# Side-chain swaps in an antibody Fv against a Pelagibacterium MmcQ/YjbR protein

The antibody covered a mostly helical surface of the MmcQ/YjbR family DNA-binding protein from Pelagibacterium, where acidic side chains lay beside nonpolar ones. All structures and outcomes described here were computed, and none was measured.

Target sequence: MDFDDVFAVASKFPGVVRSTSYGTPSIKLGTKFLLREREPGILALQRPSIDERDMLIEADPGLFFITDHYRDYPYVLVRMDRLTPEHFRALFETIWREKATKSQISAYDR

Starting Fv: VH: QVQLQQSGPRLVRPSQTLSLTCAISGDFDSSKLNSFSWIRQSPSRGLEWLGRTLIGVIVKNDYAVSVKSRITVNPDTSRNQFTLQLNSVTPEDTALYYCARLYVKNKRSYFQYWGQGTLVTVSS VL: QSALTQPASVSGSPGQSITISCTGTSSDFADGESVTWYQQHPDKAPKVLLYYVNKRASGVSSRFSGSKSGNTASLTISGLQAEDQADYHCSSLTTSKQYVFGGGTKLTVL

Backbone model:
Amino acid sequence: MDFDDVFAVASKFPGVVRSTSYGTPSIKLGTKFLLREREPGILALQRPSIDERDMLIEADPGLFFITDHYRDYPYVLVRMDRLTPEHFRALFETIWREKATKSQISAYDR
Amino acid sequence: QVQLQQSGPRLVRPSQTLSLTCAISGDFDSSKLNSFSWIRQSPSRGLEWLGRTLIGVIVKNDYAVSVKSRITVNPDTSRNQFTLQLNSVTPEDTALYYCARLYVKNKRSYFQYWGQGTLVTVSS
Amino acid sequence: QSALTQPASVSGSPGQSITISCTGTSSDFADGESVTWYQQHPDKAPKVLLYYVNKRASGVSSRFSGSKSGNTASLTISGLQAEDQADYHCSSLTTSKQYVFGGGTKLTVL
């Protein structure tokens, strides 16, 4: 995926906006930061916990990794050239649901 | 807090497919990432990891090299269960089969929850 | 491909200390410290004792300790008791993301 593909998937969730964070393309829910392309082809994506992030890395270290900077923060780095739209949507939905309002969740669930 | 309950036949003929089911209950959230494995035990080989399925935000199957050509592990999230299929079995596949759940914390992992075990005999 | 090597059996008298070895290759240990020890009583599923070489699982007695030097991990049981009579299995995650086990060690308490 490139970042246009990432936004195409994310934009289907209510309240999602494309932005710039730290000089790079980002996606927010309103003003709440969710993810950015921190360097070309590498997505920094918020996770529900450090433990869940560590399970992703254990499961697929070719797709998921961190640097020492993220050791104590619930973020995972994702290799975008190995990421499918289906996998991204599932990862994104988890964080979107955590930060969305009840009205936004109801709109998404119908 | 998680419980694993196994089911499936105890006798399988050579060349057939061994099929086992593991049902997941207790304090388990199928919307979060979980790793479930099949592990077998025999007197000649001890404990042997066969493969796993991930259930949750990603779906991925990983298999042991020794059985990779014959094994499938399938999640069924709608029923909170997963299955083992091992094709073309021989008497050497006779073993006590376990399902198990991986625990991960602080980059450390181990099989914390185990099913009760199912002794499968492959014989004519 | 590679099984971890354990002695087939070990014995000790009550109150003694015993050590069970677990030897592999460098590729058998993904981060150098991915060693887990399981205890298995007859007709029971394995139960974790130690993980990450030397970390005790919840509720495990301090009589159980672990170490690793090079490609050999060790489980030490001090103050040996009758209920320690069981099979002991070492396990690791390989650099190729395979879970491997030792052949198991039968501990007899004399």

Antibody residues carry the prefix H: (heavy) or L: (light) and are numbered sequentially along each chain. Target residues have no prefix.

In the starting model, H:L33 lay against M55 and L56, while CDR-H2 reached L56, E58, A59, D60, F64, A90 and L91. CDR-H3 met D51, D54 and M55, and CDR-L3 touched E58 and P61. Each candidate was made from, and compared with, the best design so far.

## H:N34W

The CDR-H1 swap H:N34W was predicted to stabilize the complex and was carried forward. Asparagine and tryptophan both only grazed M55, so direct contact did not explain the gain. In CDR-H3, the H:N106 backbone formed a hydrogen bond to D54, while H:K107 stopped packing against that residue.

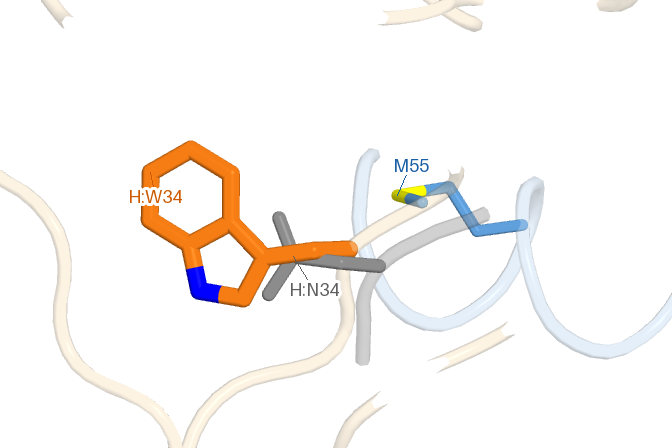
H:N34W beside M55, with the old side chain in gray, the new one in orange and the target in blue. Each close-up shows one of several predicted models, with close polar atoms joined by dashes; the description keeps to bonds found in a majority of the models.

## L:Y99F

With L:Y99F in CDR-L3, predicted stability was essentially unchanged, and the swap was not kept. Removing the hydroxyl eliminated a hydrogen bond to E58 and left only marginal contact, which suggests that this bond contributed little.

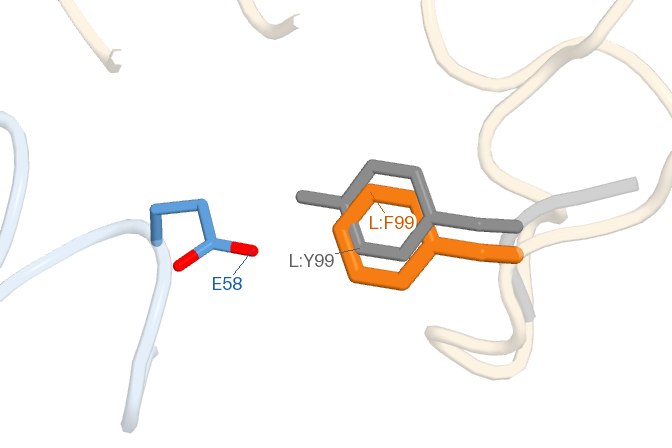
L:Y99F beside E58.

## H:V104L and H:N106Y

Together, the CDR-H3 swaps H:V104L and H:N106Y were predicted to destabilize the complex and were dropped. Valine had rested against D54, M55 and E58, and the asparagine backbone had hydrogen-bonded to D54. The candidate could not be placed reliably on the target, and neither swap could be singled out as the cause.

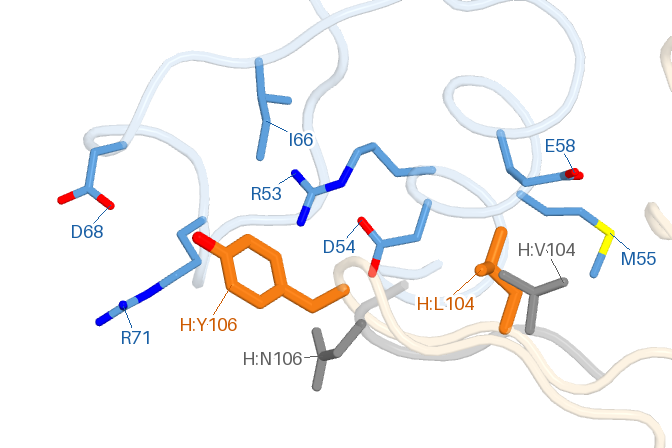
H:V104L and H:N106Y with target residues including D54, M55 and E58.

## H:L33Y

H:L33Y in CDR-H1 was predicted to destabilize the complex, so leucine stayed. It had contacted E52, M55 and L56. A larger aromatic side chain may have fitted poorly there, although the modelled arrangement was too uncertain to show this.

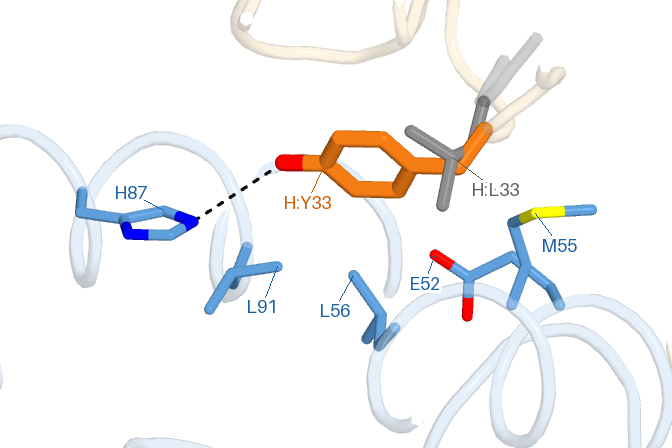
H:L33Y with E52, M55, L56, H87 and L91.

## H:W34P

The swap H:W34P brought a large predicted destabilization and was discarded. Tryptophan had only brushed M55, and no dependable binding geometry emerged with proline. Because proline restricts the backbone and lacks an amide hydrogen, it may have distorted CDR-H1.

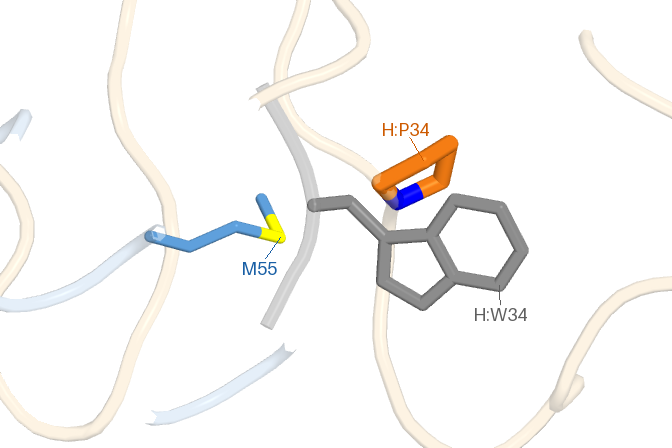
H:W34P near M55, with the variant laid onto the earlier design's pose.

## H:L54F and H:V104W

The candidate combining H:L54F in CDR-H2 with H:V104W in CDR-H3 was predicted to stabilize the complex greatly and became the best design so far. Phenylalanine kept leucine's contact with A59 and also reached M55. Tryptophan lay against M55 and E58, without valine's contact with D54. Broad rings plausibly suited the flexible, nonpolar methionine, but this comparison did not separate their contributions.

Elsewhere, H:R52 gained packing against E58, as did H:V57 against A90. The H:N106 backbone hydrogen bond moved from D54 to D51, and L:Y99 lost its bond to E58.

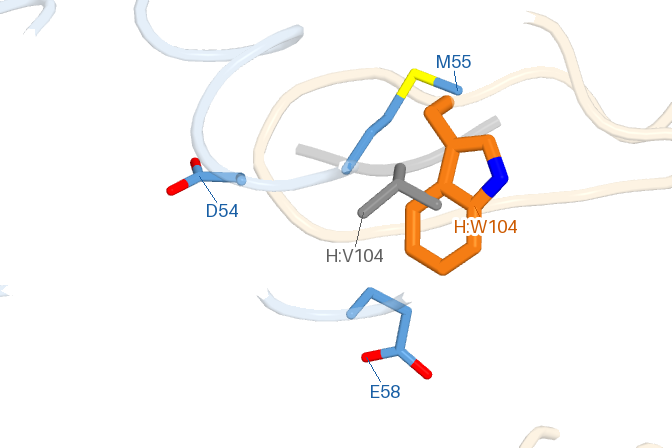
H:V104W with D54, M55 and E58.

## H:S31T and H:V57L

Pairing H:S31T in CDR-H1 with H:V57L in CDR-H2 was predicted to destabilize the complex, and neither was retained. Threonine made a backbone hydrogen bond to T94, which serine had scarcely reached. Leucine covered A90 and L91 as valine had, and H:I58 added contact with A59. These contacts did not account for the decline.

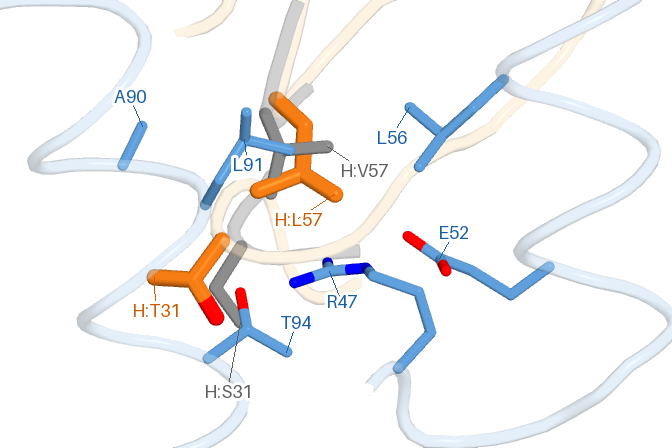
H:S31T and H:V57L with target residues including A90, L91 and T94.

## H:W34Y and H:I58V

Introduced together, H:W34Y and the CDR-H2 swap H:I58V were predicted to destabilize the complex and were set aside. Tyrosine made no persistent target contact. Valine left isoleucine's partners, L56 and F64, for packing and a backbone hydrogen bond with H87.

H:L33 gained contact with E52 and H:W104 with D51, but H:R52 and L:K97 lost packing against E58, and H:K60 against A59. Uncovering the nonpolar L56 and F64 may have been costly, though the valine was never tested alone.

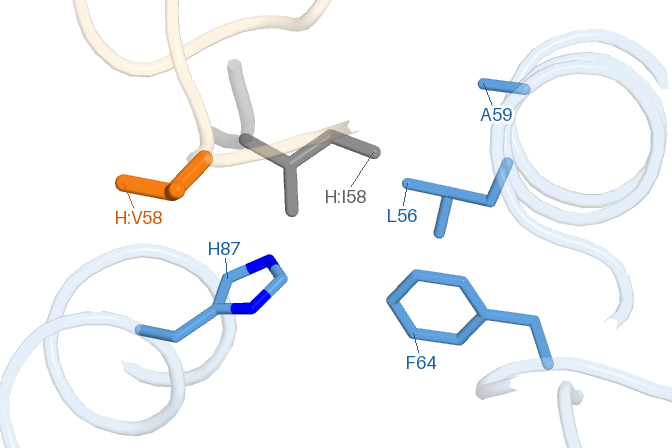
H:I58V with L56, A59, F64 and H87.

## H:W34N

Restoring the starting residue through H:W34N left predicted stability about the same, so tryptophan remained. Both side chains merely skimmed M55. H:W104 gained contacts with D51 and H:I58 with H87, while H:R52 lost packing against E58. Tryptophan's earlier advantage apparently depended on the surrounding sequence, which now included H:F54 and H:W104.

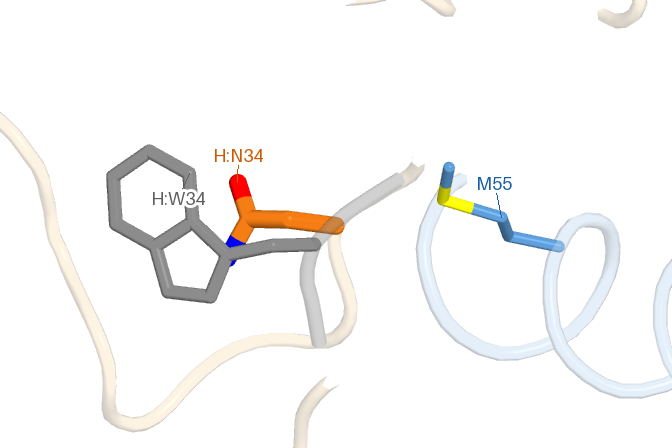
H:W34N beside M55.

## H:S35M

In CDR-H1, H:S35M was predicted to stabilize the complex and was adopted. Serine had hardly reached M55, whereas the longer, nonpolar methionine packed against it, probably burying it more fully. H:W104 also settled against D51 and D54 and hydrogen-bonded to the D51 backbone, so part of the benefit may have been indirect.

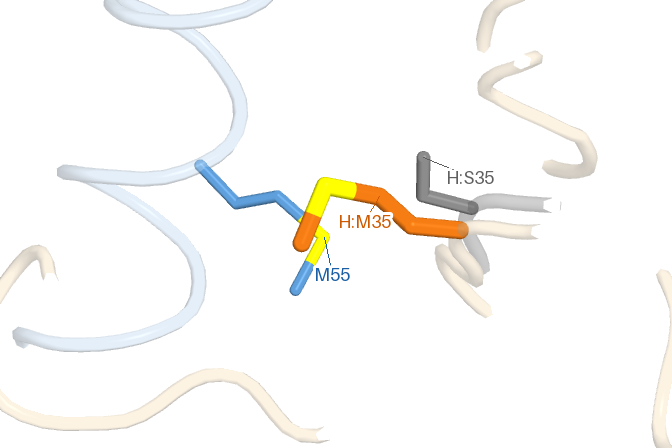
H:S35M beside M55.

## H:F54S

H:F54S was predicted to destabilize the complex severely and was rejected. Phenylalanine had spanned M55, E58 and A59, but serine kept only a faint contact with A59. Although H:M35 now reached A59, H:W104 lost its hydrogen bond to the D51 backbone. The small, polar side chain probably left this region underfilled.

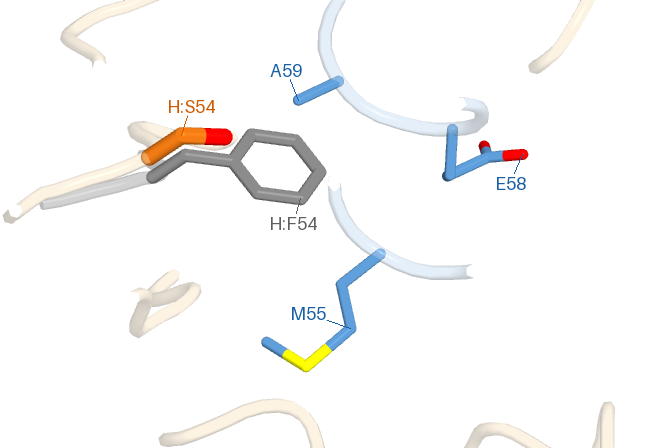
H:F54S with M55, E58 and A59.

## H:F54M

For H:F54M, the prediction was a strong destabilization, and phenylalanine was kept. Methionine still contacted M55 and A59 but not E58. H:K60 lost its hydrogen bond to the A59 backbone and H:W104 its contacts with D51, while H:L33 gained E52. Nonpolar character alone thus seemed insufficient, and the flat, rigid ring may have helped position its neighbours.

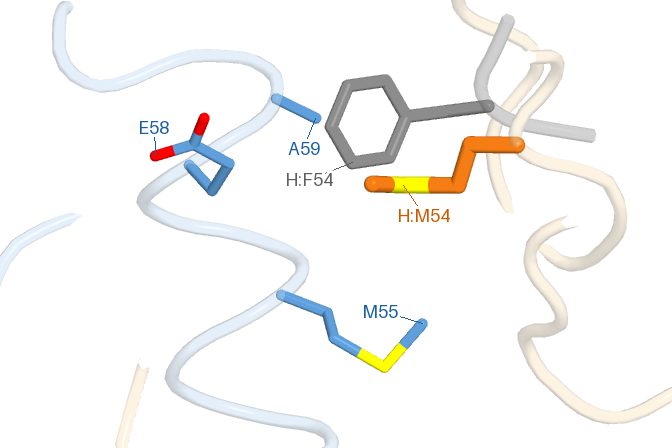
H:F54M with M55, E58 and A59.

## H:L33W

The H:L33W candidate was predicted to destabilize the complex markedly and went no further. Leucine had covered M55 and L56, whereas tryptophan lay against E52 and M55. H:F54 lost contact with E58 and H:W104 its hydrogen bond to D51, although H:I58 gained H87. Together with the tyrosine result, this suggested a site better suited to a compact aliphatic side chain.

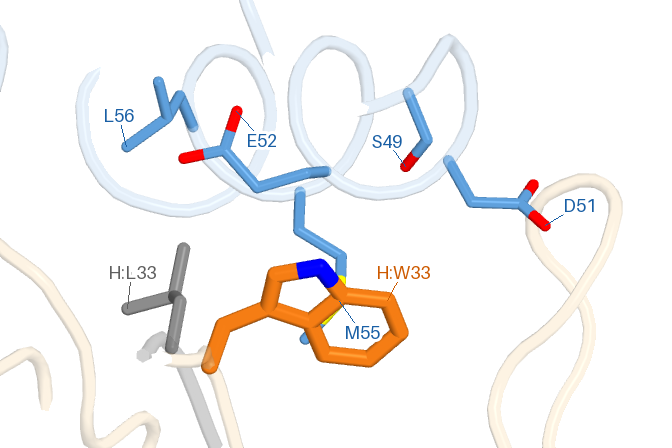
H:L33W with S49, D51, E52, M55 and L56.

## L:K97D

Reversing a CDR-L3 charge with L:K97D was predicted to destabilize the complex, so lysine was retained. It had packed against E58 and formed a salt bridge with it. Aspartate instead put a negative charge near that carboxylate, probably turning attraction into repulsion. H:F54 also lost contact with M55.

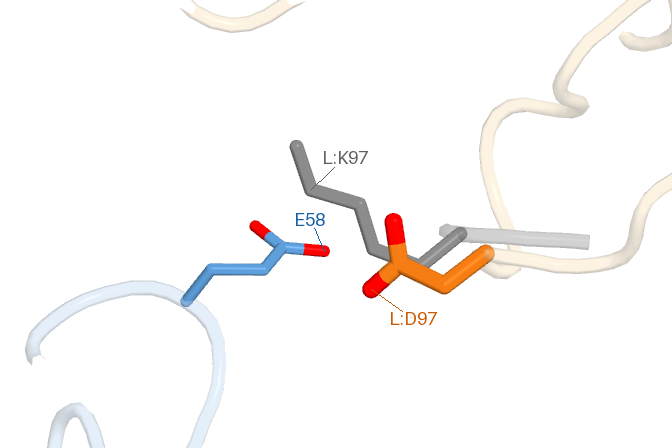
L:K97D beside E58.

## H:K60L

The CDR-H2 swap H:K60L had a destabilizing predicted effect and was not adopted. Leucine preserved the packing against A59 but, lacking a side-chain donor, could not replace lysine's hydrogen bond to the A59 backbone. That loss may explain the result, along with H:F54 parting from M55.

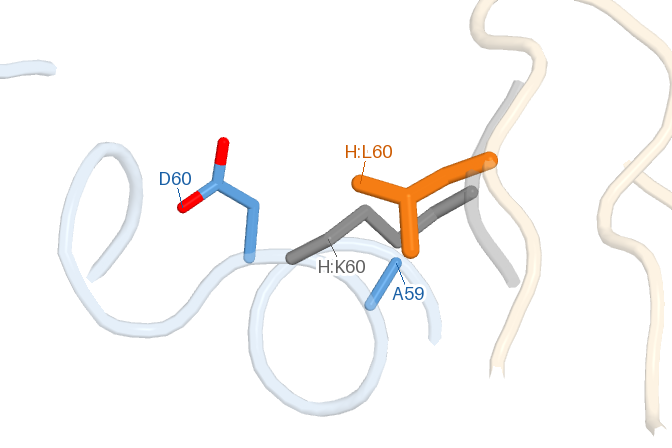
H:K60L with A59 and D60.

## H:F54M and H:I58Y

Combining H:F54M with H:I58Y was predicted to destabilize the complex greatly, and both were discarded. Methionine touched L56 and A59, giving up the ring's contacts with M55 and E58. Tyrosine retained L56 and F64, added D60, L63 and H87, and hydrogen-bonded to D60. H:L33 gained E52, while H:R52 lost packing against E58.

Because H:F54M alone had been very unfavorable, tyrosine's own effect remained unclear. Its wider contacts did not rescue the candidate.

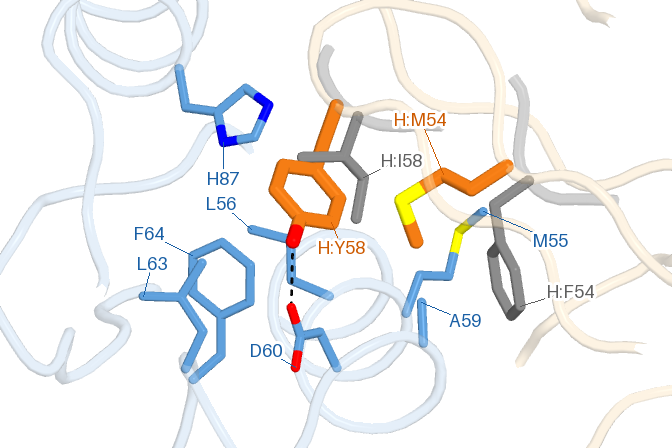
H:F54M and H:I58Y with M55, L56, A59, D60, L63, F64 and H87.

## The resulting design and the target's preferences

The best design overall carried H:N34W, H:S35M, H:L54F and H:V104W. It was predicted to form a far more stable complex than the starting Fv, and its interface was modelled with confidence.

Final Fv: VH: QVQLQQSGPRLVRPSQTLSLTCAISGDFDSSKLWMFSWIRQSPSRGLEWLGRTFIGVIVKNDYAVSVKSRITVNPDTSRNQFTLQLNSVTPEDTALYYCARLYWKNKRSYFQYWGQGTLVTVSS VL: QSALTQPASVSGSPGQSITISCTGTSSDFADGESVTWYQQHPDKAPKVLLYYVNKRASGVSSRFSGSKSGNTASLTISGLQAEDQADYHCSSLTTSKQYVFGGGTKLTVL

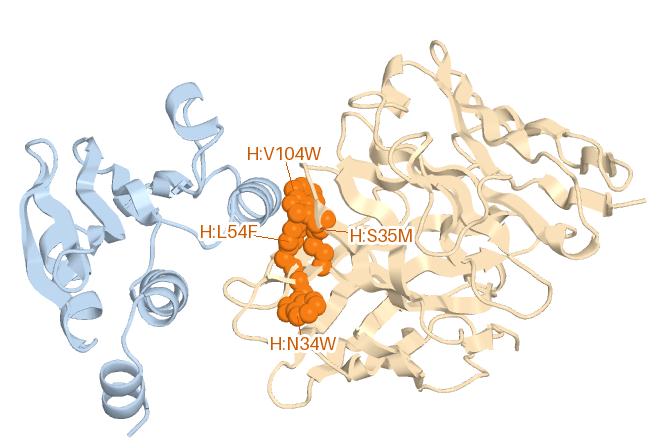
The whole final complex, with the target in pale blue, the antibody in pale orange and the side chains that differ from the start as orange spheres.

The predictions favored nonpolar packing around M55, supplied by leucine at H:33, methionine at H:35, phenylalanine at H:54 and tryptophan at H:104, although that tryptophan was never tested alone. Aliphatic H:V57 covered A90 and L91, and H:I58 covered L56 and F64. Positive charge suited E58, which formed salt bridges with H:R52 and L:K97, while H:K60 and H:W104 donated hydrogen bonds to the target backbone. The L:Y99 hydroxyl appeared dispensable, and H:34 accepted asparagine or tryptophan once H:F54 and H:W104 were present.

The predictions disfavored bulky aromatics at H:33, proline at H:34, negative charge at L:97, a nonpolar replacement for H:K60, and loss of the aromatic ring at H:54.